# Nanobody design against a Hymenobacteraceae ferredoxin domain

This site on a Hymenobacteraceae 2Fe-2S ferredoxin-type domain-containing protein is mostly loop, with hydrophobic side chains scattered among charges and exposed backbone. A binder has to cover the greasy parts while finding partners for the polar groups it buries. Every verdict on binding here comes from assessing a predicted interface, so structures and outcomes alike are computed, not measured.

Target: MPNLVVQNLANRVVKVAQGQTLLKALQADYIDWMHACGAKGRCTTCRLVVVEGLQHFGPLTESEEKCRAKGRLNDNERLACQCTLTGGDAIGLVPEQTKLPHLTYTD

Starting nanobody: QLQLVESGGGLVQAGGSMRLSCAASGSIINYLMGWHRQAPGKQRELVAAIFRRGTDYDDSVKGRFTISRDNTKNTVYLQMNSLKVEDTAVYYCARNEYSGYRRDTYWGQGTQVTVSS

Folding the sequences together gives this model.
């Protein structure tokens, strides 16, 4: 079972089941994560900046492809509500713009 | 009890402009505020969101709509320019709270926007 490490949340380790989106895995571990559109892939507020292990993610979804084509999702970013881990562990961080005010971030 | 009251809707010609307001009975500064819309026979969908350090827009309105807020008046605005017939919907204000592993959303009653050709 792959692990996601959220670097700027005190290196919190989150287990990601096969086929589980990162947002579902974060929610299962009681980690608040912004998702303004309700996890529909129509916004980028759930985006994760991938520090390491980008090659371990599943394929881009149609929603992610659209966001990237419009310059709203960078090459090193994935939408947590859309993406999965299929090939191993990853390290990511919460973008500055989507940090929640009641959480403490370690960067 | 939090109350959200939308205003500013009505009838407008295509190509026109309209500004919606959402007055909150409590603070908005530390919350994700949003405008959603629901066209007849469709699901309610996010139009624009404003949070402490940013905004986000649905692709269909980007460049035409602007979300803003006045924290001292606890009011969120949606400036809608270059309106199209497909923008016709009931527009709802929302305040989102993230607590634990879920999102709690509080809704206003909605305001009708009708864009005529």
């Amino acid at each position: 079972m792959p692990n996601l490490v959220v670097q700027n949340l005190a290196n919190r380790v989150v287990k990601v089941a096969q086929g589980q989106t990162l947002l579902k895995a974060l929610q299962a571990d009681y980690i608040d994560w912004m998702h303004a559109c309700g996890a529909k892939g129509r916004c980028t507020t759930c985006r994760l900046v991938v520090v390491e292990g980008l090659q371990h993610f599943g394929p881009l979804t149609e929603s992610e492809e659209k966001c990237r084509a419009k310059g709203r999702l960078n090459d090193n970013e994935r939408l947590a509500c859309q993406c999965t881990l299929t090939g191993g562990d990853a390290i990511g961080l919460v973008p500055e713009q989507t940090k929640l005010p009641h959480l403490t971030y370690t960067d | 009890q939090l109350q959200l009251v939308e205003s500013g809707g009505g009838l407008v010609q295509a190509g026109g402009s309209m500004r919606l307001s959402c007055a909150a009975s409590g603070s908005i500064i530390n919350y994700l505020m949003g405008w959603h819309r629901q066209a007849p026979g469709k699901q309610r969908e996010l139009v624009a969101a404003i949070f402490r350090r940013g905004t986000d827009y649905d692709d269909s309105v980007k460049g035409r709509f602007t979300i803003s807020r006045d924290n001292t008046k606890n009011t969120v605005y949606l400036q809608m320019n270059s309106l199209k017939v497909e923008d016709t919907a009931v527009y709802y204000c929302a305040r989102n709270e993230y607590s634990g592993y879920r999102r709690d959303t509080y809704w206003g009653q909605g305001t009708q926007v009708t864009v005529s050709s």

Numbering runs sequentially along each chain, not by an antibody scheme, and residues are the nanobody's unless labelled as the target's. Each step is compared with the parent sequence, the best design so far, which changes only where stated.

1. Y to F at position 57, with D to S at position 58, is predicted to weaken binding. In CDR2, Y57 hydrogen-bonds to target R72 through its backbone, which phenylalanine could also do, while D58 forms a salt bridge with target R42. The lost charge is the likelier cause, though the variant has no reliable pose to confirm it.

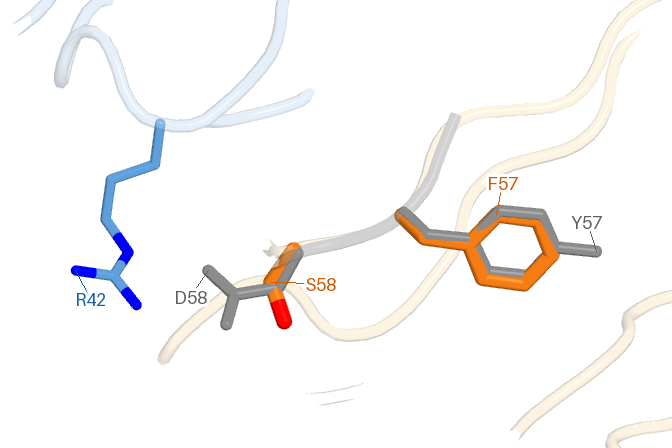
Y to F at position 57 and D to S at position 58, overlaid on the parent's pose near target R42, with old side chains gray, new ones orange and target residues blue. Only one of the repeated predictions is pictured each time, with dashes for its possible hydrogen bonds; the description keeps to bonds found in a majority of the models.

2. F to L at position 51 and R to F at position 103 are together expected to hurt. F51 in CDR2 rests against target M34, T45 and Q97, and R103 in CDR3 hydrogen-bonds to the backbone of target H35 and A36. Leucine offers less surface, and phenylalanine's side chain cannot donate hydrogen bonds, so either could be responsible.

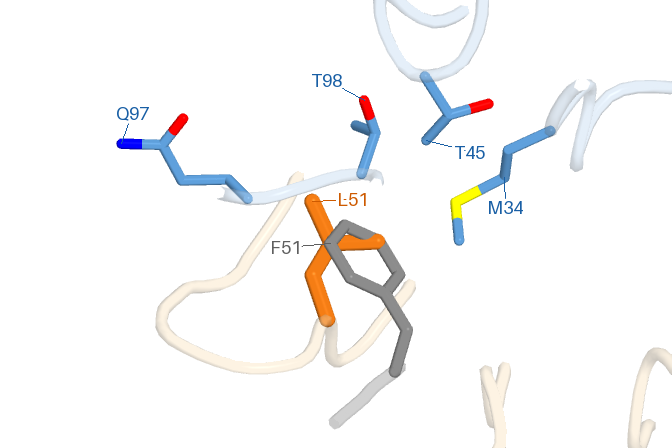
F to L at position 51, with target M34, T45, Q97 and T98.

3. With S to I at position 99 and G to N at position 100, the nanobody is predicted to bind more tightly. In CDR3, S99 only grazes target D32, whereas I99 lies against target H102. Position 100 keeps its backbone bond to target D32, and Y101 gains one, although CDR2 loses contacts with target T45 and E96. A better-seated CDR3 may explain the gain, and both mutations enter the parent sequence.

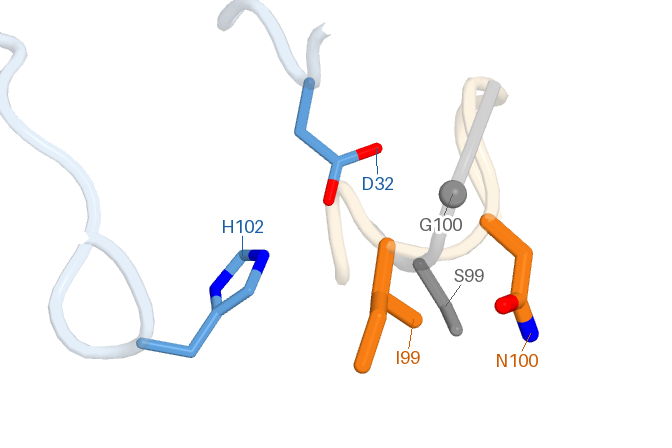
S to I at position 99 and G to N at position 100, with target D32 and H102.

4. Y to R at position 98, paired with R to L at position 102, is expected to hurt badly. Y98 in CDR3 nestles against target M34, H35 and L100 and hydrogen-bonds to target A36 and H102, while R102 hardly reaches the target. The variant cannot be placed confidently, plausibly because a charge replaces a ring on a partly hydrophobic patch.

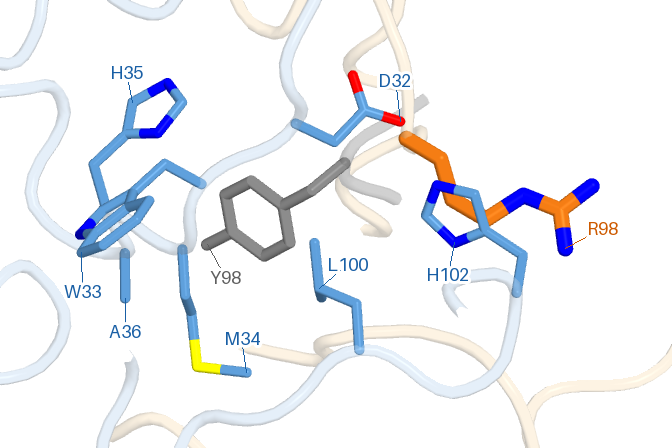
Y to R at position 98, with target D32 through A36, L100 and H102.

5. Weaker binding is predicted for Y to D at position 57 plus R to H at position 103. R103 leans on target H35 and bonds to the backbone of target A36, which histidine may be too short to reach. Y57 uses its backbone to hold target R72, but aspartate there makes four consecutive acids, which could unsettle CDR2.

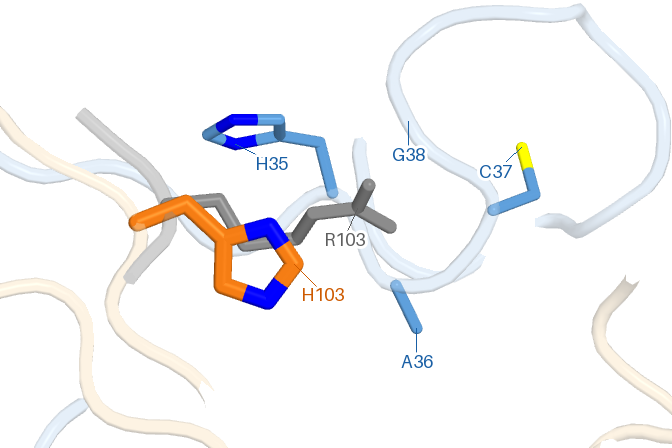
R to H at position 103, with target H35, A36, C37 and G38.

6. R to G at position 52 and I to R at position 99 leave predicted binding about the same. R52 in CDR2 only brushes target E96 and K99, so glycine has little to lose, and R99 meets target H102 as isoleucine does. Both positions seem tolerant, unless the effects cancel. Neither mutation is kept.

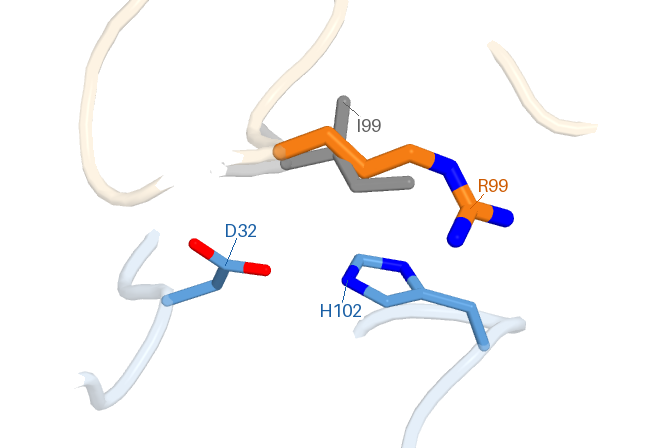
I to R at position 99, with target D32 and H102.

7. The variant with Y to D at position 98 and R to Y at position 103 is predicted to bind far more weakly. Both original residues engage target H35 and A36. Aspartate probably cannot cover target M34 and L100, and tyrosine is unlikely to reproduce arginine's hydrogen-bond geometry.

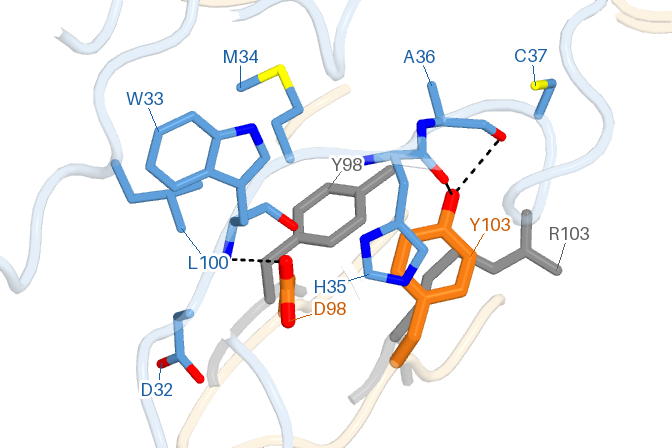
Y to D at position 98 and R to Y at position 103, with target D32 through C37 and L100.

8. D to I at position 56, alongside Y to N at position 101, is expected to hurt severely. D56 in CDR2 touches target C43, hydrogen-bonds to target T44 and pairs with target R72, and isoleucine can supply none of those polar bonds. Asparagine also removes the CDR3 ring lying along target Y30, I31 and D32, so the blame cannot be divided.

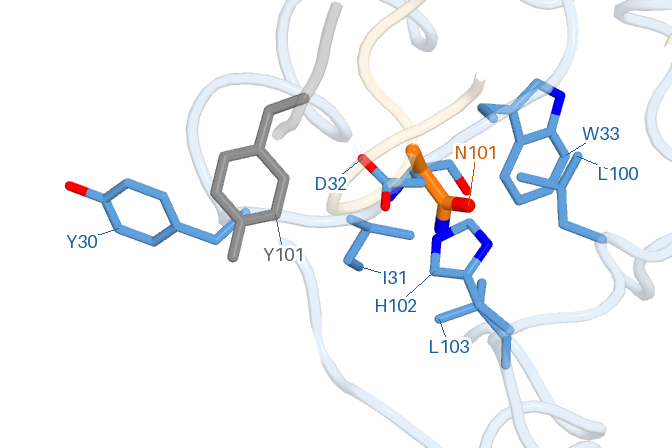
Y to N at position 101, overlaid on the parent's pose, with target Y30 through W33, L100, H102 and L103.

9. Combining Y to S at position 98 with N to R at position 100 weakens predicted binding. N100 holds target D32 through its backbone, a bond arginine could in principle keep. The more probable loss is at position 98, where serine looks too small to span target M34, H35 and L100.

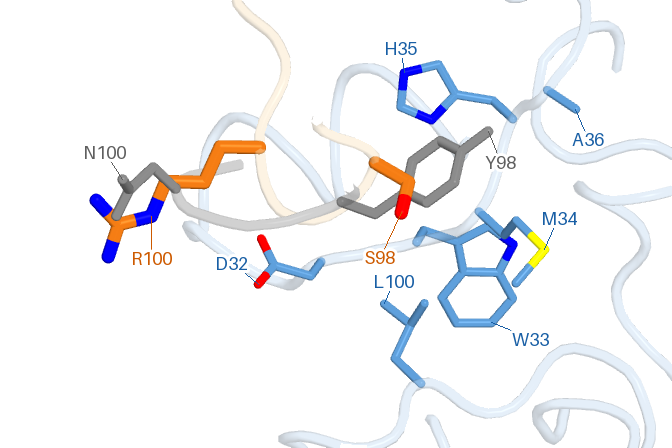
Y to S at position 98 and N to R at position 100, with target D32 through A36 and L100.

10. Y to V at position 98 and R to H at position 103 give much weaker predicted binding. Valine is hydrophobic but lacks tyrosine's reach and hydroxyl. With arginine also replaced, both hydrogen bonds to the backbone of target A36 are at risk, though no dependable pose shows what remains.

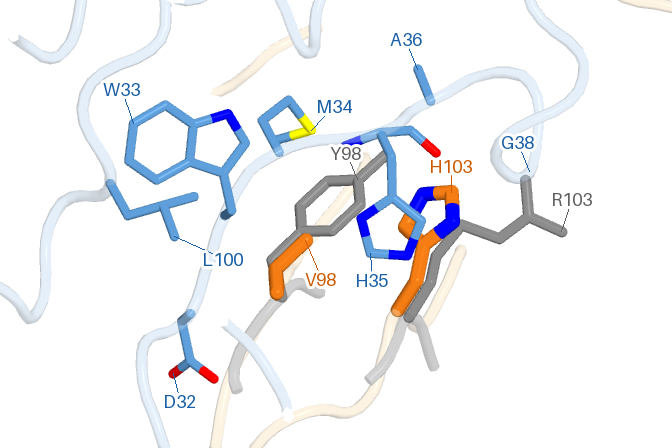
Y to V at position 98 and R to H at position 103, with target D32 through A36, G38 and L100.

11. L to Y at position 32, with Y to H at position 98, is expected to hurt greatly. L32 in CDR1 fits against target M34 and A36, where tyrosine may be too bulky. Histidine keeps a ring at position 98, but a smaller, more polar one that may cover target M34 and L100 poorly.

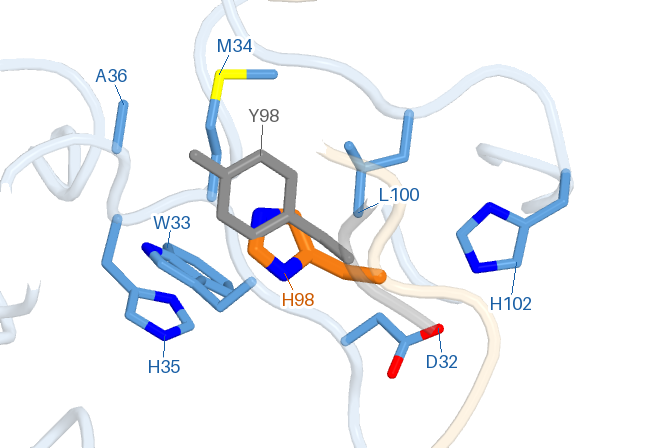
Y to H at position 98, with target D32 through A36, L100 and H102.

12. After D to F at position 58 and R to L at position 102, binding is predicted to be far weaker. Phenylalanine cannot replace the salt bridge from D58 to target R42, which is the simplest explanation. R102 merely skims target Q27, D32 and H35, but its replacement also features in step 4 and cannot be assumed harmless.

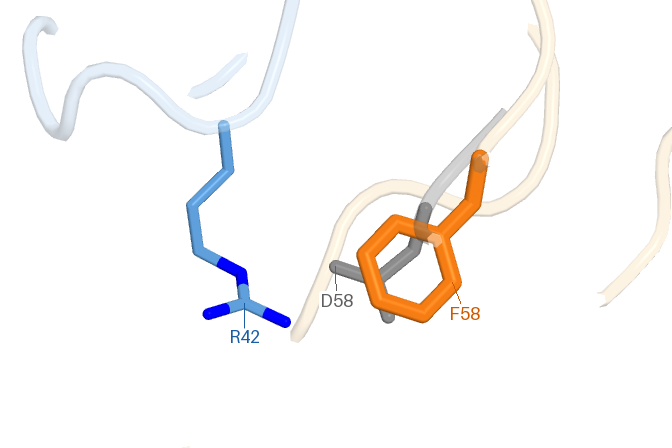
D to F at position 58, with target R42.

13. D to G at position 56, on its own, is predicted to make the nanobody bind far more weakly. Glycine removes the carboxylate that links target T44 and R72, and may also loosen CDR2. This single mutation shows the importance of D56 in the model, and suggests that its loss could suffice to explain step 8.

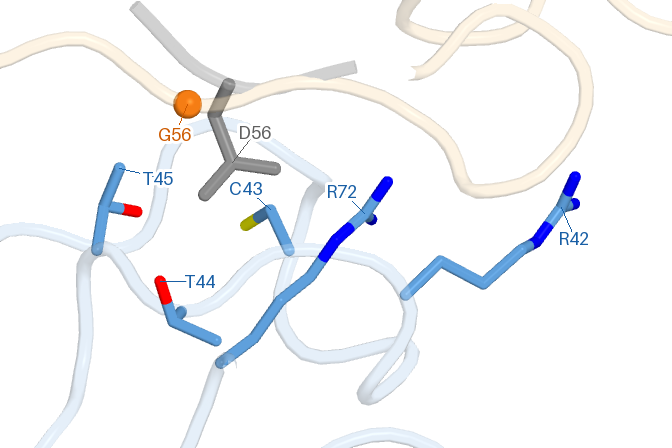
D to G at position 56, with target R42 through T45 and R72.

14. L to I at position 32 plus Y to N at position 98 is expected to hurt a great deal. L32 and Y98 both contact target M34 and A36. Isoleucine branches closer to the backbone and asparagine has no aromatic face, so this shared packing probably suffers.

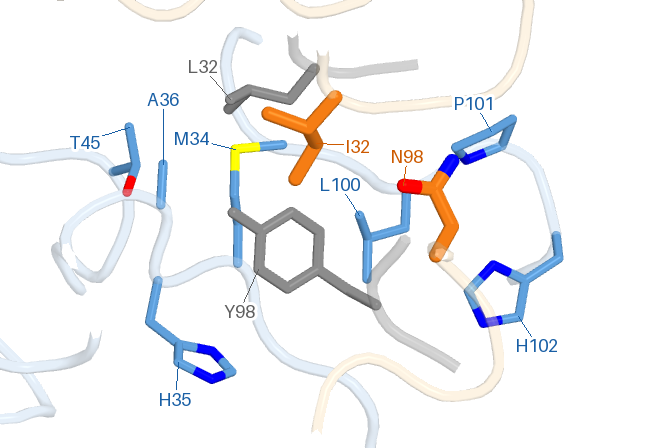
L to I at position 32 and Y to N at position 98, with target M34 through A36, T45 and L100 through H102.

15. G to F at position 54 is expected to help. The CDR2 glycine makes no lasting contact, whereas phenylalanine settles against target Q97 and T98. The ring apparently covers unused surface, since even polar residues offer carbon atoms to pack against. F54 joins the parent sequence.

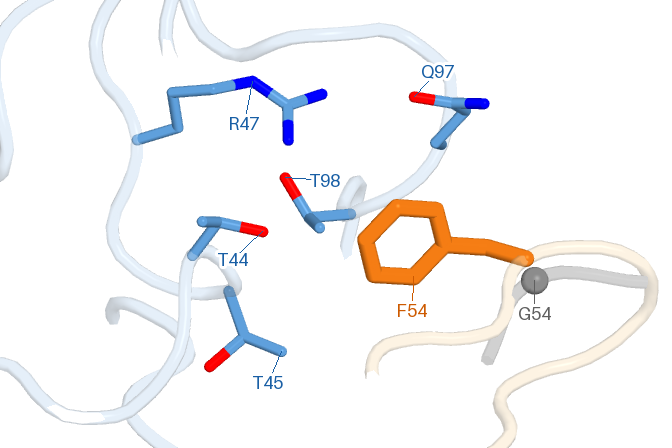
G to F at position 54, with target T44, T45, R47, Q97 and T98.

16. With R to L at position 103, the design is predicted to bind more weakly. Leucine still touches target H35 but loses both the packing and the hydrogen bond at target A36, and Y101 slips off target Q27. Arginine's length and polar tip therefore seem to matter beyond simple hydrophobic contact.

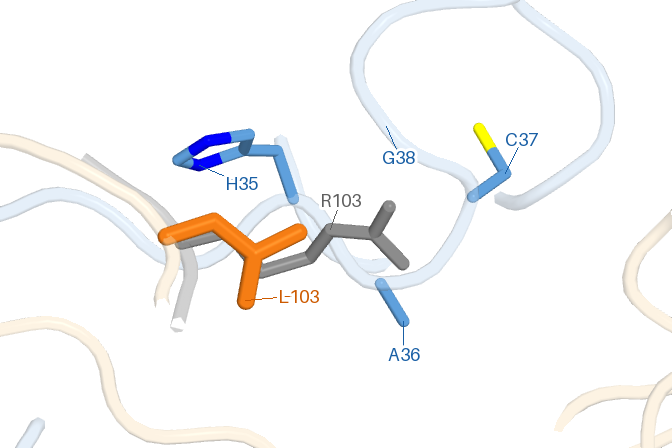
R to L at position 103, with target H35, A36, C37 and G38.

17. N to E at position 96 and Y to G at position 101 yield far tighter predicted binding. In CDR3, N96 has no stable contact, and E96 only just reaches target A36. G101 gives up packing on target Q27 and Y30 through D32 but keeps its backbone bond to the latter. Y98 gains contact with target W33 and a bond to the backbone of target H35, while I99 trades target H102 for a backbone bond to target D32. The loop may be reseating more closely, though neither mutation can be credited alone. Both are kept.

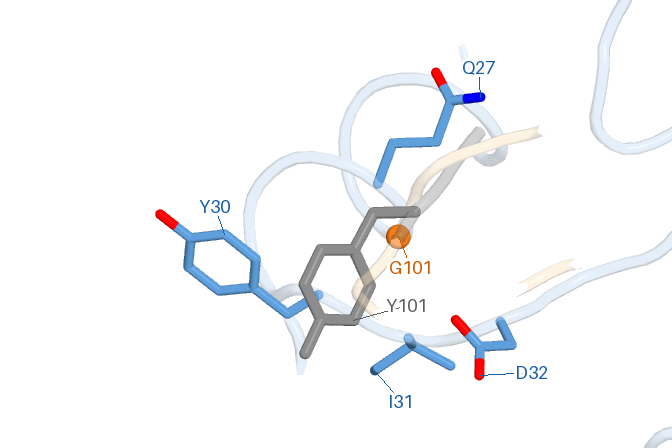
Y to G at position 101, with target Q27, Y30, I31 and D32.

The best design comes from step 17. It carries F54, E96, I99, N100 and G101, has a confidently modelled interface, and is predicted to bind far more tightly than the starting nanobody.

Final sequence: QLQLVESGGGLVQAGGSMRLSCAASGSIINYLMGWHRQAPGKQRELVAAIFRRFTDYDDSVKGRFTISRDNTKNTVYLQMNSLKVEDTAVYYCAREEYINGRRDTYWGQGTQVTVSS

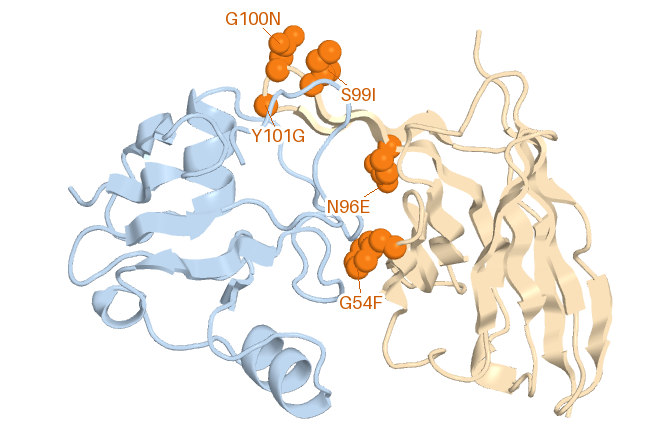
The whole final complex, with the target pale blue, the nanobody pale orange and side chains that differ from the start as orange spheres.

The predictions favor acids facing the target's arginines: above all D56, at target T44 and R72, and probably D58, at target R42. Framework E45 and D59 add salt bridges but are untested. Around target M34 through A36, they favor a large aromatic, Y98, supported by hydrophobic L32 and F51, although these three are only ever mutated in paired changes. A long hydrogen-bond donor, R103, suits the backbone of target A36, and a ring at position 54 suits target Q97 and T98. Positions 99 to 101 hold target D32 through their backbones, so loop shape appears to count for more there than bulk, with G101 best kept alongside E96. The changes to avoid are neutralizing D56 or D58, shrinking or charging Y98, and replacing R103 with a shorter or nonpolar side chain.